# A minibinder against a bacterial PTS EIIB domain

The starting design was a 77-residue minibinder that rested two of its helices against a bacterial PTS EIIB type-4 domain-containing protein. All the complexes described here were models, and the binding outcomes were predicted from them rather than measured.

Target sequence: MSVALARIDDRMIHGQVTAGWGQQLRPDLILLANNAIAADAWQQRVYAASVPPEIGVEILSVAAAAVRLAKAEETGESVLLLTGSPGEMSELVRLGAPIDRVNVGGMHFSAGKSEMLPFVYVDRQDLIGLARLLDQGVDLMAQQVPGGREHPLDDEQLRAMGERL

Starting binder: MSKEEVVKELEEIKRYLEEAKKKLPPEEVALVLLEQIKRAQELVKDYPELMDEVDDIWFDNFFEVVKAFHELKRRER

In silico complex, binder last:
């Protein structure tokens, strides 16, 4: 299983990812799938500099990340996969990425979003992305930190949340 | 170092980063930010509940630096 963790985290690469999940999982690669950041070489260099040098870092468009994951599967490389939103994760699955479980790790408050869990705030687009992941057969688990409480997410919870938006 | 002393050090890091953003171009602020975040992460290693505050410092300052970098590049046209 090349994808050791597939995580949605709207802060992308930060201390909970590197010192938390990265230290527990010890992946060969942190892969951020994000079209905007993939087009921003300077931002990529700053993100890469924030990661301990023993962990590889690649920041790619969603389409390129799907190809990259296929390569990691062939080589047995261990990957910590990140997207900033459910939509990007769902698109990776649509493109054939070998993702069967997704950690919903951090979706922070911003204008227009409503609380689903203390560390998960969503708008309608986020719910659409999460629902698509469930329809694609992906298990969703909300969990903020390693060893933290796990909250399975299902269609009923997402539908109920959608009625409150 | 006590938790209270760590919290005080994190506040000093915040103030230092605010001054850096006023005085330095965004590329230099990014280097200061990277160094100060490494220091902040080390400071909180015995107080894992404070990692969220370190991540807030990182997130808030990094996005301001990225915004400033792109504004600078826009003006240089």
């Amino acid at each position: 299983m090349s994808v050791a963790l597939a995580r949605i985290d709207d802060r992308m690469i930060h201390g909970q990812v590197t010192a938390g999940w990265g230290q527990q999982l010890r992946p060969d690669l942190i892969l951020l799938a994000n079209n905007a950041i993939a087009a921003d070489a300077w931002q990529q260099r700053v993100y890469a500099a924030s990661v301990p040098p023993e962990i590889g870092v690649e920041i790619l468009s969603v389409a390129a990340a799907a190809v990259r994951l296929a390569k990691a599967e062939e080589t047995g490389e261990s990957v910590l996969l990140l997207t900033g939103s459910p939509g990007e994760m769902s698109e990776l699955v649509r493109l054939g990425a070998p993702i069967d479980r997704v950690n919903v790790g951090g979706m922070h408050f911003s204008a227009g979003k409503s609380e689903m869990l203390p560390f998960v705030y969503v708008d309608r687009q986020d719910l659409i992305g999460l629902a698509r992941l469930l329809d694609q057969g992906v298990d969703l688990m909300a969990q903020q930190v390693p060893g933290g409480r796990e909250h399975p997410l299902d269609d009923e919870q997402l539908r109920a949340m959608g009625e409150r938006l | 170092m006590s938790k209270e002393e760590v919290v005080k050090e994190l506040e000093e890091i915040k103030r230092y980063l605010e001054e850096a953003k006023k005085k330095l171009p965004p590329e230099e602020v990014a280097l200061v930010l990277l160094e100060q975040i490494k220091r902040a992460q080390e400071l909180v290693k015995d107080y894992p509940e404070l990692m969220d505050e370190v991540d807030d410092i990182w997130f808030d300052n990094f996005f301001e630096v990225v915004k400033a970098f792109h504004e600078l590049k826009r003006r240089e046209r």

The binder's second helix lay along the target helix bearing W42, V46, A49 and S50. Its third helix ran from target G15 and Q16, past the loop holding R11, I13 and H14, to W42 and D40.

## The W42 and H14 ends of the site

The first round made E27->W in the second helix, where the glutamate had leaned on target W42. This substitution was predicted to weaken binding greatly. No reliable pose emerged, so the idea that a second indole crowded W42 remained a guess.

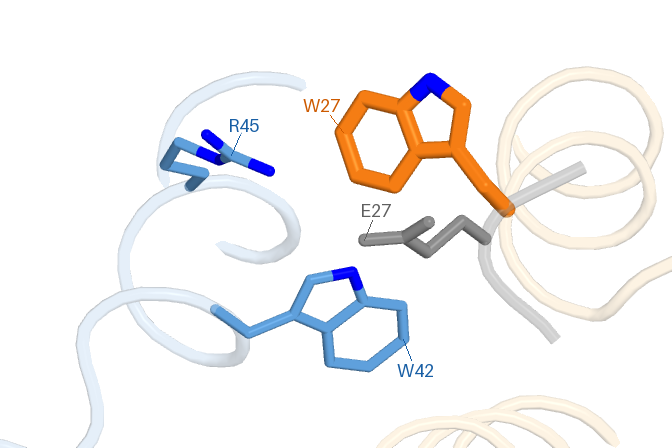
E27->W beside target W42 and R45, with the old side chain in gray, the new one in orange and target residues in blue. Only one of the repeated predictions is pictured each time, with dashes for its possible hydrogen bonds; the text counts only contacts that most of the models share.

Next came D55->T in the third helix. The aspartate had hydrogen-bonded to target H14 and to the backbone of G15 and Q16. With threonine, the modelled complex seemed far more loosely bound, and the binder could not be placed with confidence. A carboxylate suits the exposed amides at the start of a helix, and a neutral, branched threonine probably could not replace it.

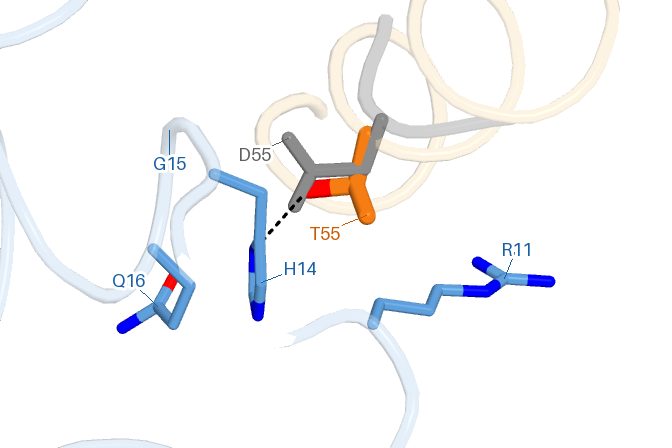
D55->T with target R11, H14, G15 and Q16.

Round three introduced F69->Y at a ring that lay against target W42. Predicted affinity increased relative to the parent sequence, and Y69 was carried forward. The tyrosine kept the same contact. Its hydroxyl may have suited a partly exposed position, but no new hydrogen bond explained the gain.

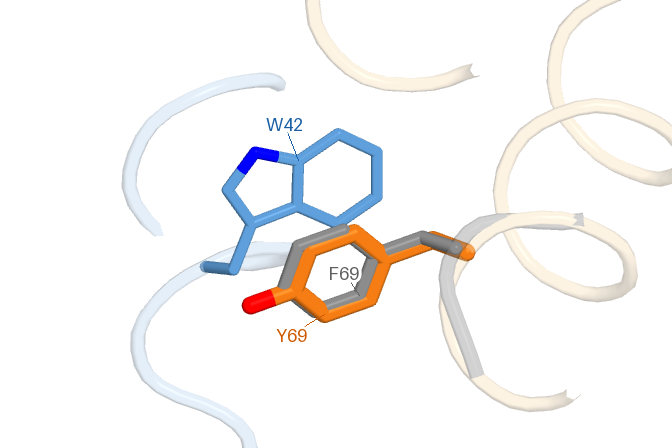
F69->Y next to target W42.

Round four combined E27->D + D55->P + F62->S. Binder E27 had touched target W42, D55 had bonded to H14, G15 and Q16, and F62 had covered Q43, V46 and Y47. The computed effect on binding was a large reduction, with no dependable pose. Proline removed the carboxylate and may have distorted the helix, while serine gave up nonpolar surface, but the three substitutions could not be weighed separately.

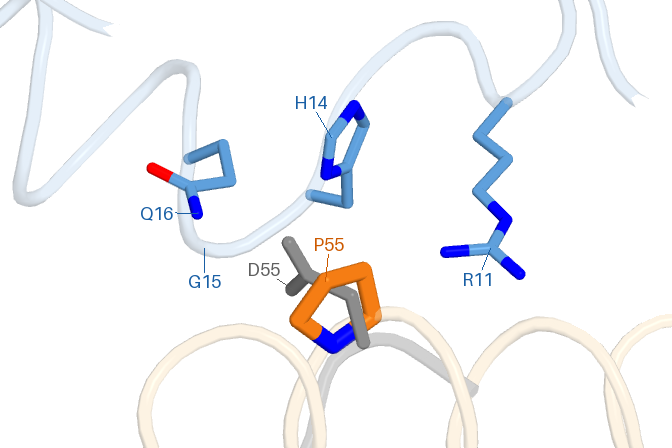
D55->P, laid onto the earlier design's pose, near target R11, H14, G15 and Q16.

## The helical face from Q43 to S50

L34->K replaced a leucine nestled among target V46, A49 and S50. With lysine installed, the design was expected to be a far inferior binder. Its placement was uncertain, but burying a charge against this small, uncharged patch was a likely cost.

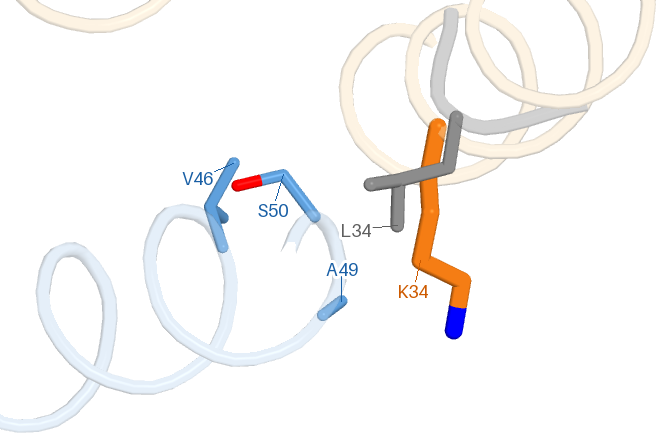
L34->K facing target V46, A49 and S50.

F63->Q altered a binder residue that had made no consistent contact with the target. It amounted to an upgrade in predicted binding, and Q63 joined Y69 in the parent sequence. The glutamine only grazed target Y47, too little to explain the result. A flexible polar side chain may simply have suited the rim better than an aromatic ring.

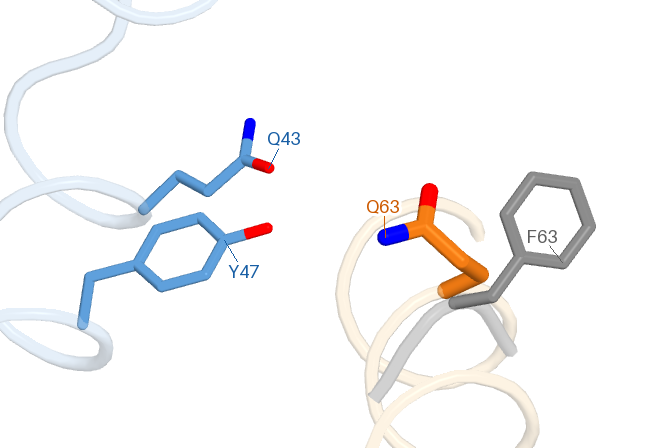
F63->Q near target Q43 and Y47.

## The R11 to H14 loop and nearby Y47

Round seven made D55->L + F59->Y + Y69->F. Binder D55 had held its hydrogen bonds around target H14, while F59 had rested on R11 and Y69 on W42. The set was predicted to weaken binding sharply. L55 touched target R11, H14 and Q16 without hydrogen bonding, Y59 reached H108 as well as R11, and F69 stayed on W42. Binder W58 also lost contact with target S50. The missing hydrogen bonds probably compounded the reversal of the earlier gain at position 69.

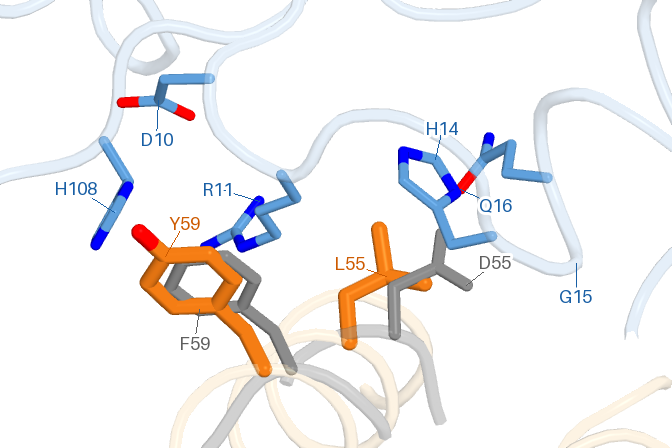
D55->L + F59->Y among target D10, R11, H14, G15, Q16 and H108.

L34->A + D55->H + F59->S changed the leucine on the target's V46 patch, the aspartate at H14 and the ring on R11. In the prediction, the complex seemed much more loosely bound, and no trustworthy pose was found. Two side chains had shrunk and the carboxylate was gone, any of which could have contributed.

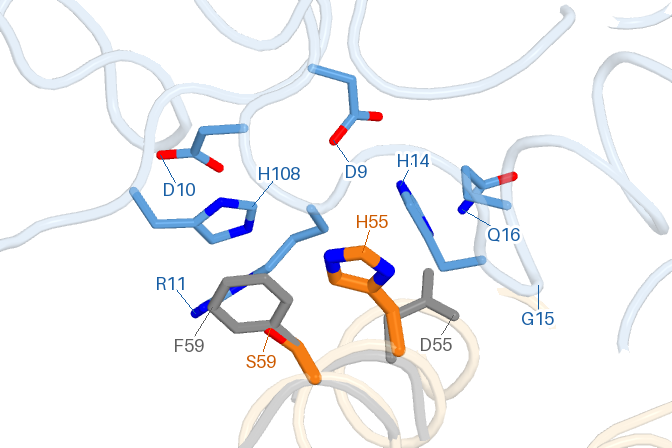
D55->H + F59->S, laid onto the earlier design's pose, with target residues including R11, H14, Q16 and H108.

Round nine tested W58->F. The tryptophan had hydrogen-bonded to the backbone of target I13 while pressing against H14, Y47 and S50. Computed affinity decreased relative to the parent sequence. F58 merely brushed I13 and Y47, although binder F62 gained a contact with target W42. Phenylalanine is smaller and lacks the indole NH, so it apparently neither filled the space nor satisfied the backbone carbonyl.

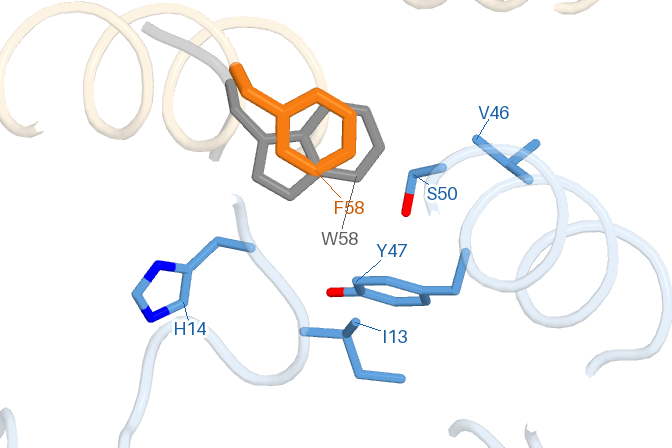
W58->F with target I13, H14, V46, Y47 and S50.

Q63->Y replaced the glutamine that had skimmed target Y47. Judged against the parent sequence, the effect was a reduction in predicted binding. Y63 found no lasting partner, though binder D52 regained a hydrogen bond to target Q16 that the starting design had made. Both aromatic residues had now ranked below glutamine, suggesting that this position offered a ring little to lie on.

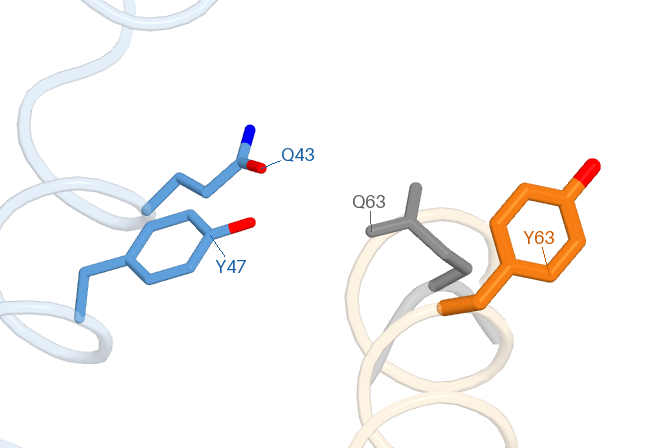
Q63->Y near target Q43 and Y47.

D55->Q + F59->Y + Y69->F revisited the binder residues that met target H14, R11 and W42, respectively. With these installed, the design was modelled as a much poorer binder. Y59 and F69 kept their partners, while Q55 lay against R11 and H14 with none of the aspartate's hydrogen bonds. Polarity alone seemed insufficient at position 55, although the accompanying substitutions may have shared the blame.

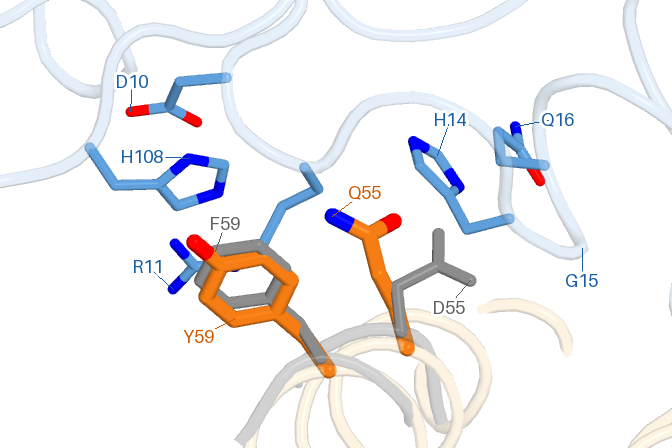
D55->Q + F59->Y among target D10, R11, H14, G15, Q16 and H108.

## Across the site, from V46 to R11

A30->I enlarged a binder residue tucked against target W42 and V46. It counted as a downgrade to predicted binding. Isoleucine touched both, but binder E27 and V65 lost contact with W42, and L34 with V46. The branched side chain probably wedged its neighbours away from the target.

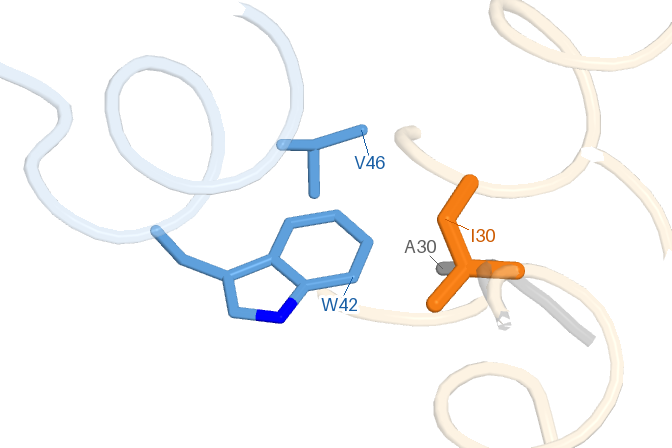
A30->I against target W42 and V46.

Round thirteen made D55->T + W58->N + D60->Y. Binder D55 and W58 had supplied hydrogen bonds along target I13 to Q16, whereas D60 had no regular partner. Together the substitutions were predicted to weaken binding severely, leaving the pose unresolved. D55->T had been very costly alone, and losing the indole plausibly added to the damage.

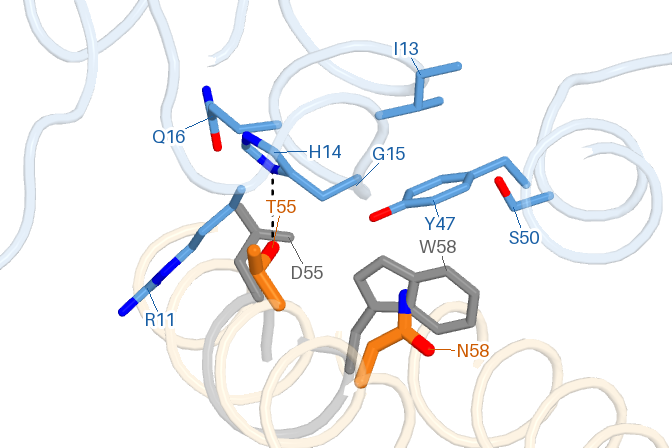
D55->T + W58->N with target R11, I13, H14, G15, Q16, Y47 and S50.

M51->L + F59->Y + V65->D changed residues that had touched target G15, R11 and W42, respectively. The modelled complex seemed about as tightly bound as before, and the parent sequence was retained. L51 shifted to Q16, Y59 stayed on R11, and D65 scarcely reached W42. Elsewhere, binder D52 bonded to Q16 and F62 met W42, while W58 lost S50. Gains and losses may have cancelled, or each substitution may have mattered little.

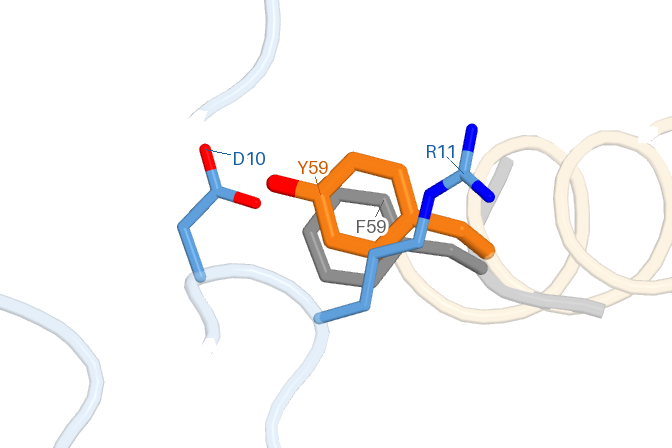
F59->Y beside target D10 and R11.

Round fifteen combined D56->A + D60->S + F62->L. Binder D56 had formed a salt bridge with target R11, D60 had lacked a stable contact, and F62 had covered Q43, V46 and Y47. Predicted affinity increased, and all three substitutions were kept. A56 only brushed R11, S60 remained unengaged, and L62 lay on V46 and Y47. Binder D52 now paired with R11. Thinning the cluster of acids may have eased repulsion, or leucine may have fitted better, but no variant separated these possibilities.

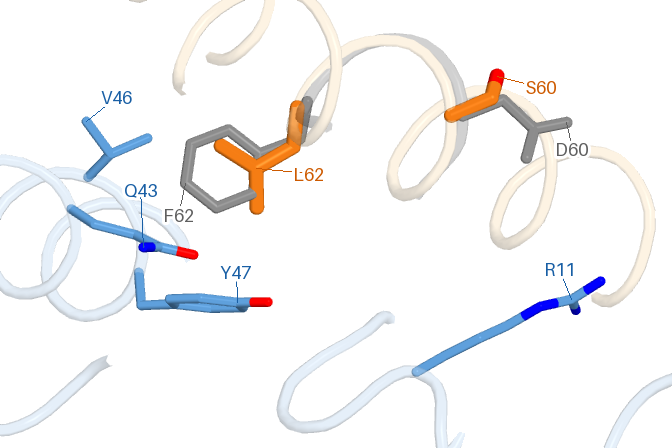
F62->L + D60->S with target R11, Q43, V46 and Y47.

## The interface as a whole

The best design carried D56->A + D60->S + F62->L + F63->Q + F69->Y. It ranked far above the start in predicted binding, and its interface was modelled with confidence.

Final binder: MSKEEVVKELEEIKRYLEEAKKKLPPEEVALVLLEQIKRAQELVKDYPELMDEVDAIWFSNLQEVVKAYHELKRRER

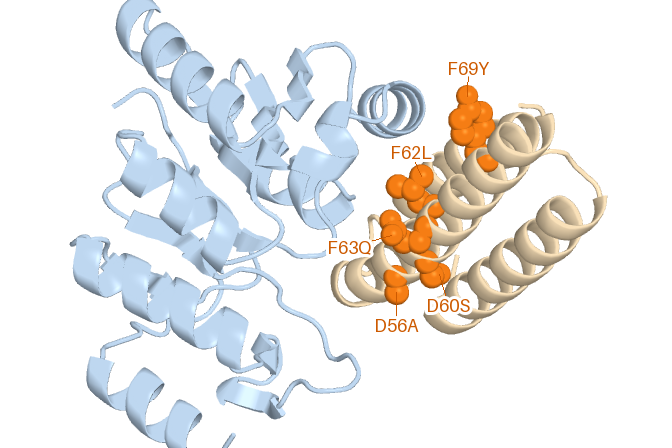
The final complex, with the target in pale blue, the binder in pale orange and side chains that differ from the start as orange spheres.

Along the target's I13 to Q16 backbone, the predictions favored two binder residues: D55 to accept hydrogen bonds, and W58 to donate one while filling the space beside Y47. Against the target helix they favored a small A30, a nonpolar L34 and a tyrosine at 69 on W42, with glutamine at position 63 on the rim. L62, A56 and S60 were supported only as a group, in a design where binder D52 and F59 engaged target R11.

The predictions argued against tryptophan at binder position 27, added bulk at 30, lysine at 34, a smaller ring at 58 and aromatic residues at 63. Most consistently, they favored keeping D55, since every variant without it ranked far below its parent sequence.